# A helical minibinder against a DUF503 domain-containing protein

Target, a DUF503 domain-containing protein from Candidatus Acetothermia bacterium: MHIRLLEVRLRLYRVANIKERRSVVEGLVARLRRQFNVSVAEIPSQERDLVILALVNVSSDGAYAEGMMEEIVEKLQGSREFYLEDHKLEVF

Starting binder, 73 residues: DERRRRLEEQNRAREEAVEEAFERFRRAIERARRRSSSAEEAERLIAEAARTLARRLEEIAREYERKYEELLA

Predicted structure:
Amino acid sequence: MHIRLLEVRLRLYRVANIKERRSVVEGLVARLRRQFNVSVAEIPSQERDLVILALVNVSSDGAYAEGMMEEIVEKLQGSREFYLEDHKLEVF
Amino acid sequence: DERRRRLEEQNRAREEAVEEAFERFRRAIERARRRSSSAEEAERLIAEAARTLARRLEEIAREYERKYEELLA
């Protein structure tokens, strides 16, 4: 059994106000939770145009879980709202 | 100035709370692996730990957003 923690740093193209930022983050988190078997939360930061997410998967099927994490990273690269600045995967 | 100093203190506290939340998560994983009598029990406990981490991160985000707004009011 392995636990995968994916941390992603997303840089928003536009940050007009806090309400718009929250809408983008909440929408993304909801979509990720629906599409993938992950727990998702925002890691708070001080930069308004930076969104950091923690995604956690617990799975006994390592190949499936790894493929899922790769799919998440690819999905995050195709947005019009932000770009993926960096990501880090930790396996325990 | 005083406002900037307080903002720096709040940022440091936020970072510490986040670090602590992740440390608690890692320790919960270690406990689940050591103490569980089956792989299924370990998976349940670790999944619960992940949900606890997510809840805690959301609490920290809301708390420090409020403190930031109060400091700038």

The binder laid two helices across the target's strands and neighboring loops. Helix 1 ran from the target's P44–Q46 loop past L5 and I3 to the C-terminal F92. Helix 2 began at the target's M1, crossed V58, V56 and A41, and ended near its R33 and R22, where binder glutamates formed salt bridges.

All structures and effects on binding were computed, reflecting a model's assessment of the interface with no measurement behind it. Each mutant was compared with the reference, the best design up to that point, beginning with the starting binder.

## The nonpolar core

The first mutation, V18->I, enlarged a helix 1 residue that rested against target P44. It was expected to reduce affinity sharply and was not kept. The isoleucine reached target I43 as well as P44, but binder R14 lost touch with target S45. The extra carbon may have disturbed the fit along this loop, although the contacts hardly explained so large an effect.

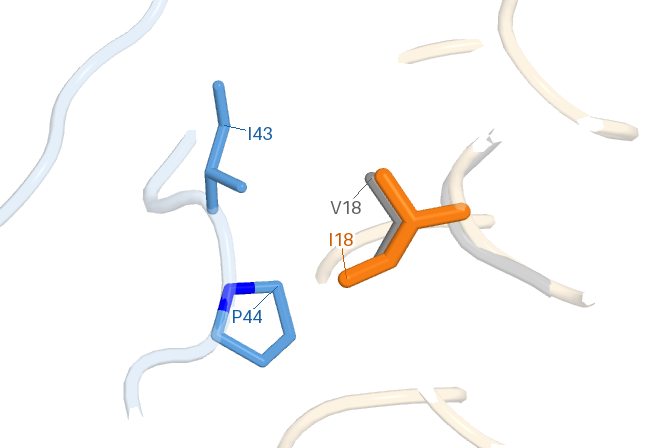
Binder V18->I beside target I43 and P44, with the old side chain in gray, the new one in orange and target residues in blue. Here and below, any dashes link polar atoms that lie close in one sampled model; the description keeps to bonds found in a majority of the models.

On helix 2, I46->V shortened a side chain nestled among target M1, I3 and V58. This mutant was predicted to bind more weakly, so the reference stood. Valine retained I3 and V58 but no longer met M1, and binder L57 came away from target A41. The smaller residue probably left the patch less well covered.

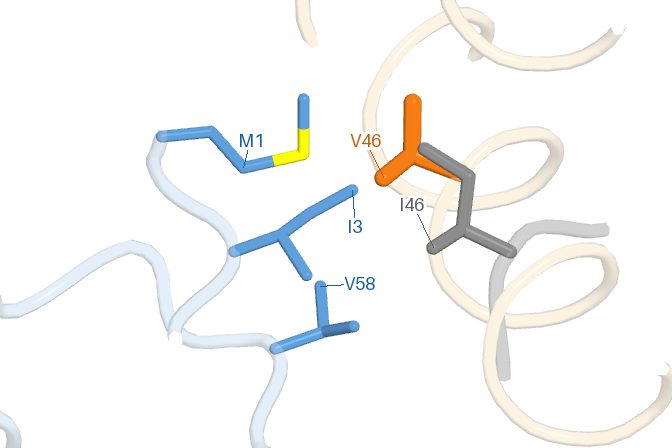
Binder I46->V with target M1, I3 and V58.

N11->L and A54->V came together. Binder N11 had hydrogen-bonded to target Q46, while binder A54 only grazed target V40 and A41. The pair was computed to be highly unfavorable and was dropped. No reliable bound arrangement emerged. Leucine cannot supply the hydrogen bond, and valine might have crowded the strand, but neither explanation was tested alone.

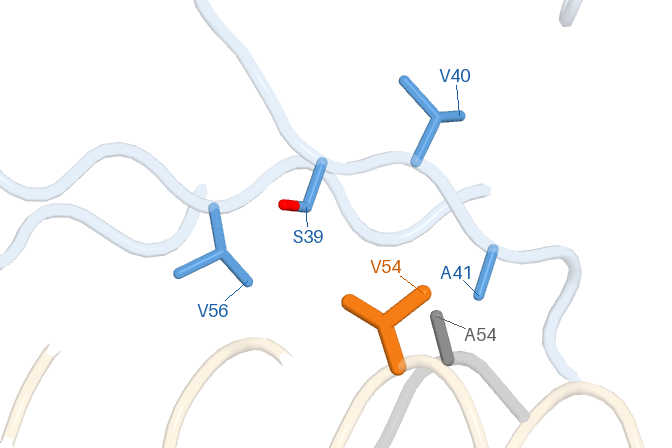
Binder A54->V near target S39, V40, A41 and V56.

## The charged residues of helix 2

E43->V and E58->Q removed negative charge from the binder, where E43 had lain against target M1 and E58 had formed a salt bridge with target R33. The prediction was for much weaker binding, and the reference was retained. The model could not place this binder with confidence. Loss of the salt bridge was a plausible cause, as was putting a short, branched valine into the helix.

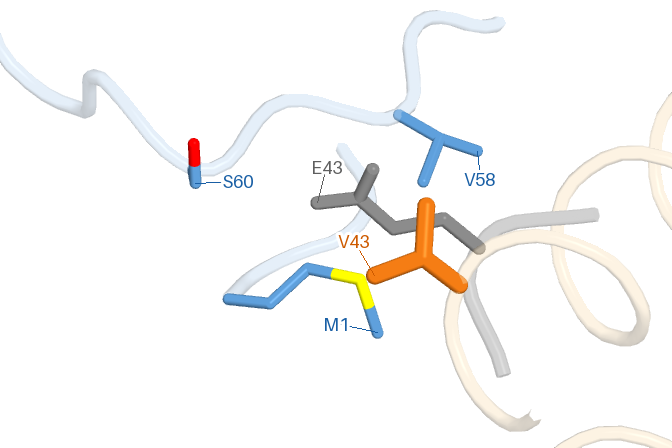
Binder E43->V near target M1, V58 and S60.

Another mutant combined E58->R, at the same salt bridge, with E69->I, at a residue that just brushed target I18. It was expected to reduce affinity greatly and was set aside. Its placement was also uncertain. An arginine facing target R33 would replace attraction with repulsion, and both substitutions at binder position 58 were consistent with a need for an acid, though each had a companion mutation.

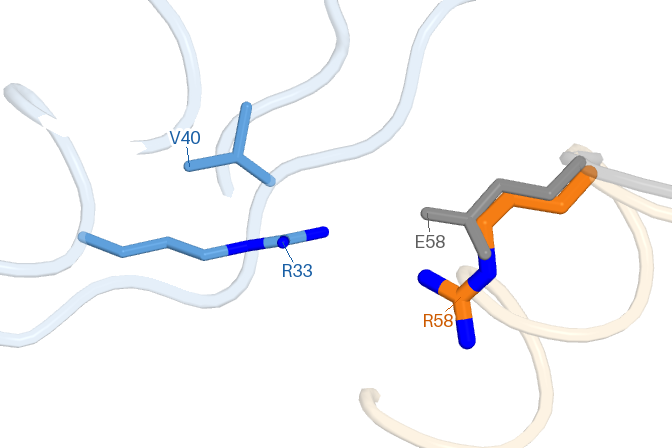
Binder E58->R with target R33 and V40.

## The central strands and the far end of helix 2

F22->M replaced a binder ring that contacted target L5 and I43, and Y68->N replaced one at the fringe of target R48. Predicted affinity was essentially unchanged, and neither mutation was adopted. Methionine held only I43, and the asparagine found no lasting partner. The binder shifted, bringing its R33 and A42 against target M1 while losing the hydrogen bond from its R33 to the target's F92 backbone. Gains and losses may have balanced.

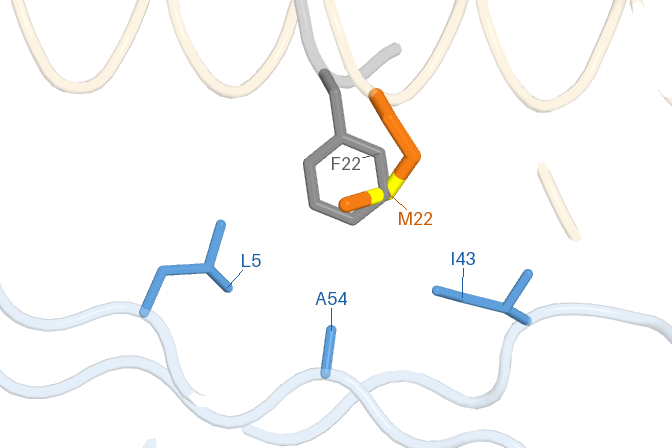
Binder F22->M among target L5, I43 and A54.

R51->V, I60->N and Y68->R all altered helix 2. Binder I60 had leaned on target P44, whereas R51 and Y68 had only marginal contact with target S39 and R48, respectively. Together they were computed to be strongly unfavorable and went no further. The complex was too uncertain to interpret. A polar residue beside the proline or a positive charge near R48 could have contributed.

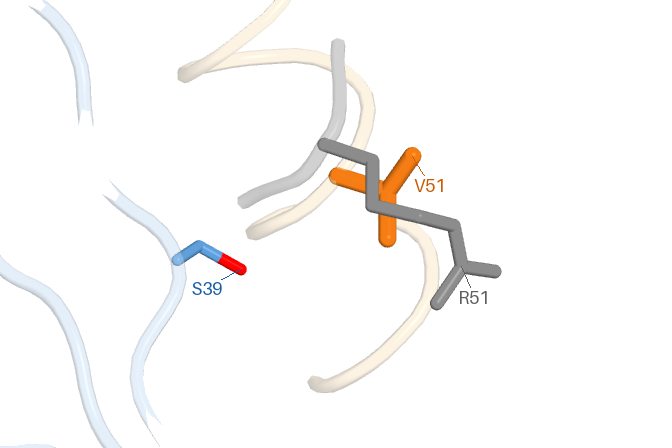
Binder R51->V next to target S39.

## Around the target's chain ends

A39->E was paired with I46->V. Binder A39 had scarcely reached target M1, while I46 covered target M1, I3 and V58. This mutant was predicted to bind much more tightly and became the reference. E39 lay along M1 and hydrogen-bonded to its backbone, V46 kept the isoleucine's partners, and binder R33 and A42 also closed on M1.

Because I46->V alone had been computed to be unfavorable, the gain pointed to E39, either by itself or in cooperation with the valine. A glutamate is long enough to reach the target's N-terminus and can accept a backbone hydrogen bond, which probably anchored this end of the binder.

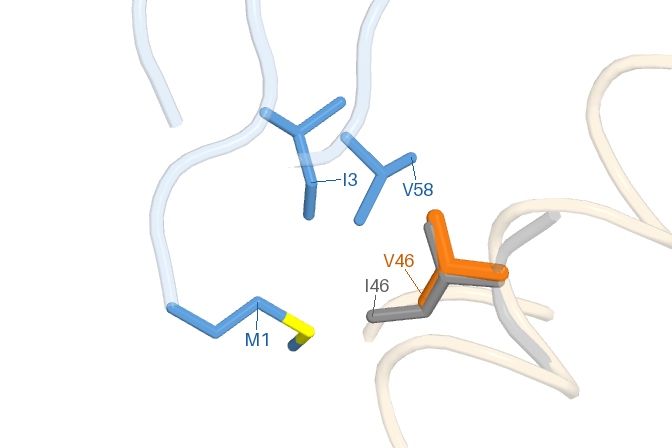
Binder I46->V, made alongside A39->E, with target M1, I3 and V58.

R33->Q changed the binder arginine that touched target M1 and hydrogen-bonded to the backbones of both M1 and F92. A large drop in affinity was expected, and the arginine stayed. Glutamine kept the bond to M1 and contacted I3 and F92, but lost the bond to F92. The binder also moved, separating its R14 from target P44. Arginine's reach and charge seemed suited to bridging the target's termini.

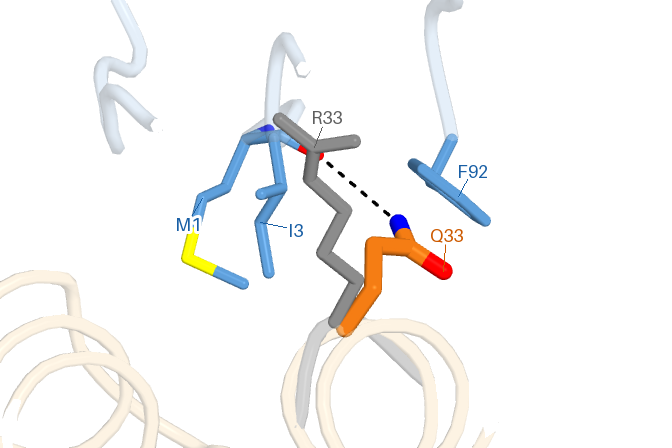
Binder R33->Q with target M1, I3 and F92, the old binder overlaid on the new pose.

A42->L added bulk where the binder's alanine met target M1. The mutation was computed to be unfavorable and was discarded. Leucine still touched M1, but binder R33 and V46 no longer did, and the backbone of binder A50 lost a hydrogen bond to target S39. Despite new contacts farther along helix 2, the larger side chain apparently kept its neighbors from M1.

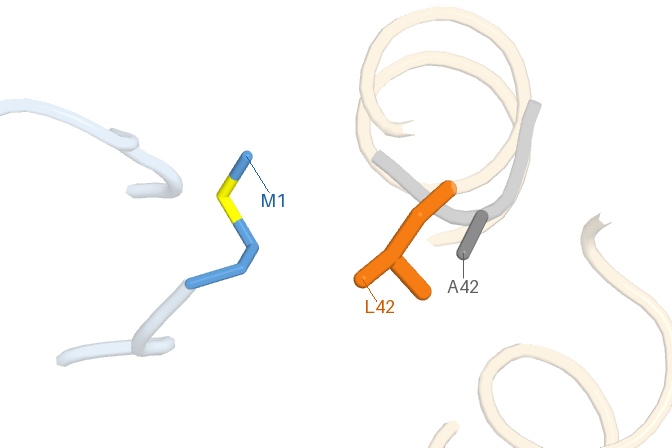
Binder A42->L against target M1.

I29->V, E65->I and E69->Y spanned both helices. Binder I29 had contacted target I3 and F92, E65 had touched target I18 and formed a salt bridge with target R22, and E69 had skimmed I18 and R22. Binding was predicted to be far weaker, leaving the reference unchanged. Y69 settled against I18, but V29 lost F92 and I65 only grazed target E42. The missing salt bridge and the reduced nonpolar contact were both possible causes.

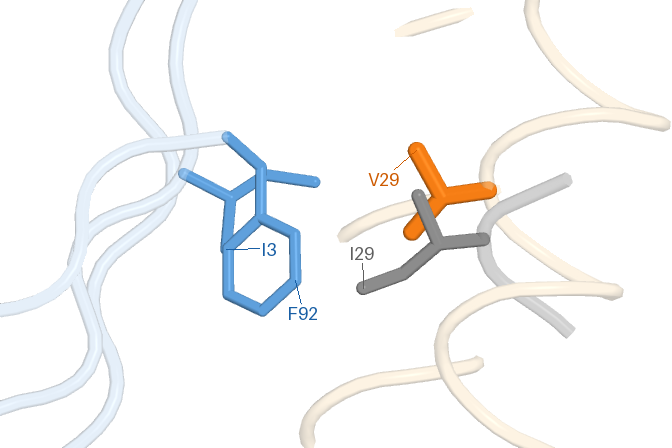
Binder I29->V with target I3 and F92.

E43->M replaced a binder glutamate that lay against target M1 and V58 and hydrogen-bonded to the target's S60 backbone. It was expected to enhance affinity and was carried into a new reference. Methionine gave up the hydrogen bond but extended across M1, V58, S59 and S60, while binder F25 gained contact with target F92. A long, flexible, uncharged side chain probably suited this partly nonpolar surface, offering reach that the earlier valine lacked.

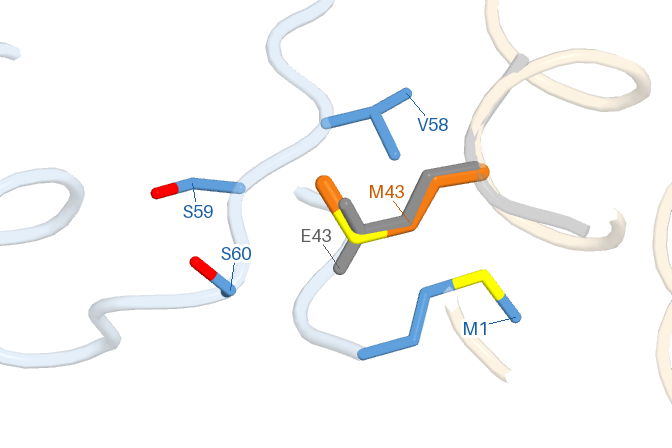
Binder E43->M with target M1, V58, S59 and S60.

V46->W put a large ring where the binder's valine sat among target M1, I3 and V58. The computed effect was highly unfavorable, so valine remained. Tryptophan added target H2 to these partners, but binder R33 and A42 lost contact with M1, and E39 lost its hydrogen bond there. As with leucine at position 42, bulk appeared to disrupt the surrounding interactions.

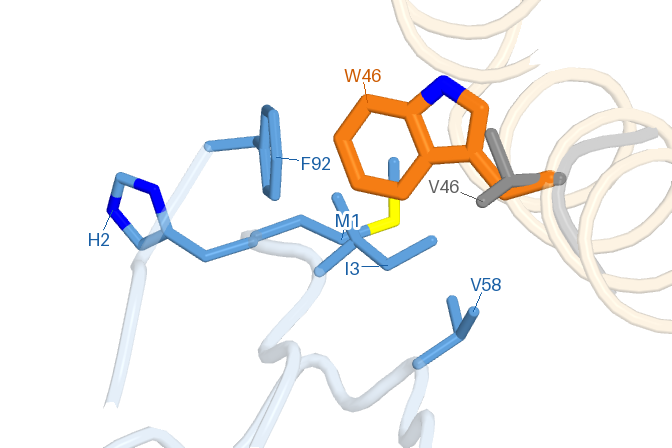
Binder V46->W among target M1, H2, I3, V58 and F92.

## The P44 loop and the rim

R14->I was combined with Y68->R. Binder R14 had lain along target P44 and S45, hydrogen-bonding to the P44 backbone, and Y68 had rested against target R48. The mutant was predicted to bind much more weakly and was rejected. Isoleucine kept only nonpolar contact with P44, while R68 left R48 and merely brushed target Q46. Either the lost hydrogen bond or the exchange of a ring for a positive charge could have been responsible.

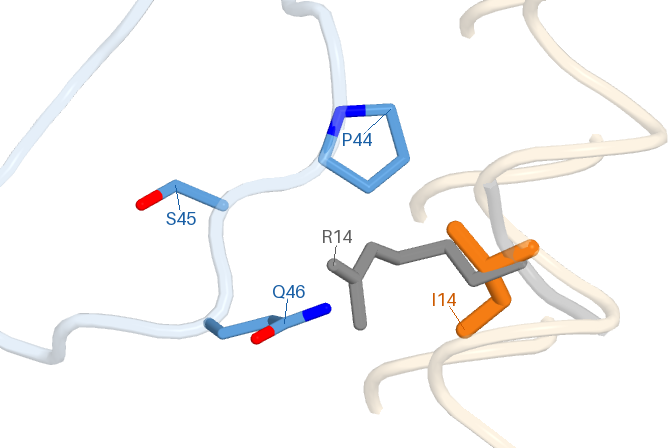
Binder R14->I beside target P44, S45 and Q46.

R51->D, I60->L and E69->L again varied helix 2. Binder R51 and E69 had been at the margins of target S39 and I18, respectively, and I60 had contacted target P44. The combination was computed to be favorable, and all three mutations entered the reference. D51 hydrogen-bonded to S39 and L69 fitted against I18, although L60 drew back from P44. A short hydrogen-bond acceptor facing a serine and a leucine facing an isoleucine were both sensible matches, but their contributions could not be separated.

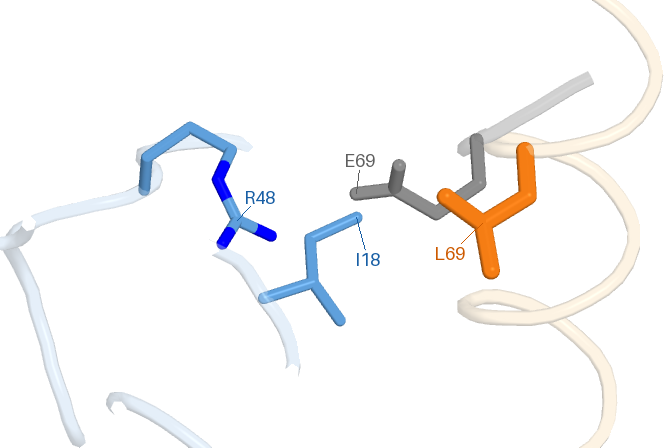
Binder E69->L with target I18 and R48.

N11->L, V18->T and E39->V changed binder residues with established partners: N11 hydrogen-bonded to target Q46, V18 by now touched target I43 and P44, and E39 held the target's M1 backbone. Affinity was expected to fall steeply, and none was kept. L11 still touched Q46 without the hydrogen bond, T18 made only faint contact, and V39 had no persistent partner. Binder R14 also lost its bond to P44. The damage may have been spread across both ends of the interface.

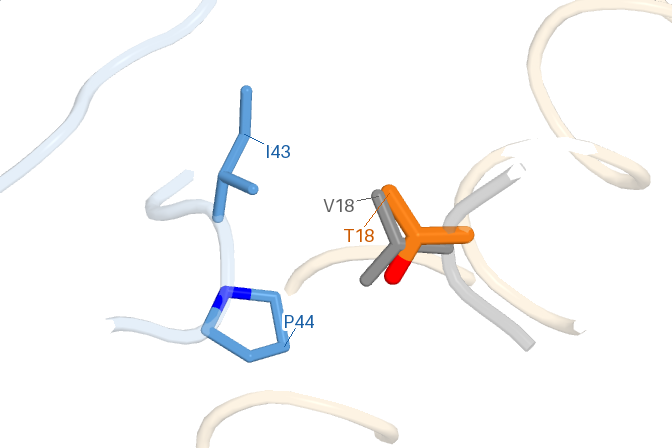
Binder V18->T beside target I43 and P44.

I29->W enlarged the binder residue contacting target I3 and F92, and L60->Q made a residue at the edge of target P44 polar. This pair was predicted to bind far more weakly and was not adopted. The model found no dependable placement. Tryptophan may have been too large for the site, though a cost from the glutamine could not be excluded.

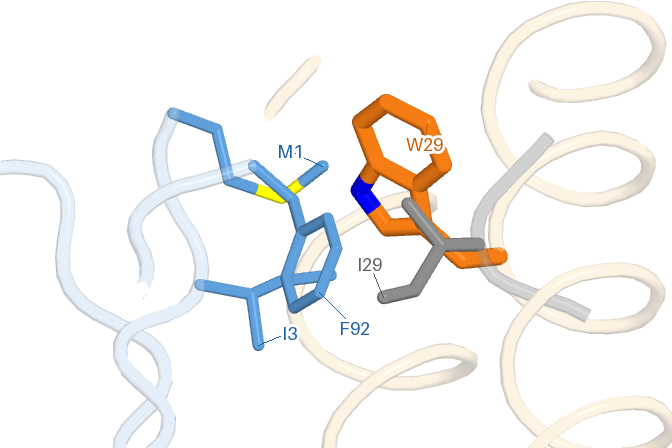
Binder I29->W near target M1, I3 and F92.

## What the predictions favored

The best design carried A39->E, E43->M, I46->V, R51->D, I60->L and E69->L. It was predicted to bind much more tightly than the starting binder, with a confidently modelled interface.

Final binder: DERRRRLEEQNRAREEAVEEAFERFRRAIERARRRSSSEEEAMRLVAEAADTLARRLEELAREYERKYLELLA

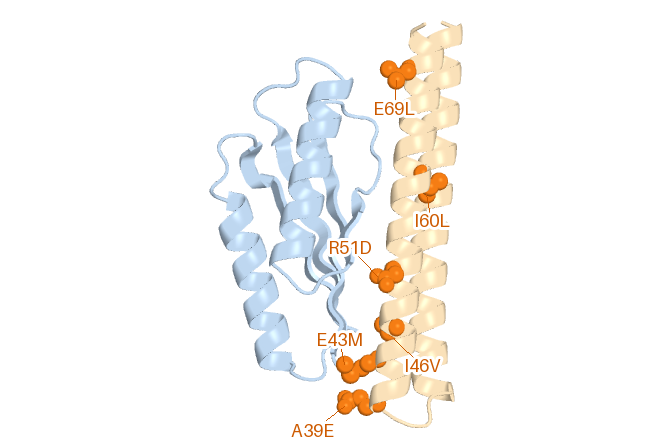
The final complex, with the target in pale blue, the binder in pale orange and side chains that differ from the start as orange spheres.

The predictions favored a close fit around target M1: binder E39 accepting a backbone hydrogen bond, R33 reaching across to F92, a small A42 and a long, nonpolar M43. Position 46 suited a medium aliphatic residue, with valine supported only in the company of E39. Across the strands, binder F22, F25, I29, A50 and L57 supplied nonpolar cover, and valine was preferred to isoleucine at position 18.

Evidence at the rim came from combined mutations and was less certain. It favored hydrogen-bonding residues at binder positions 11 and 14 for the P44–Q46 loop, acids at 58 and 65 opposite target R33 and R22, an acceptor at 51 for target S39, and leucine at 69 for target I18. The changes to avoid, according to the predictions, were added bulk at binder positions 18, 42 and 46, a shorter, neutral replacement for binder R33 and, more tentatively, resizing I29 or removing the rim's hydrogen bonds and salt bridges.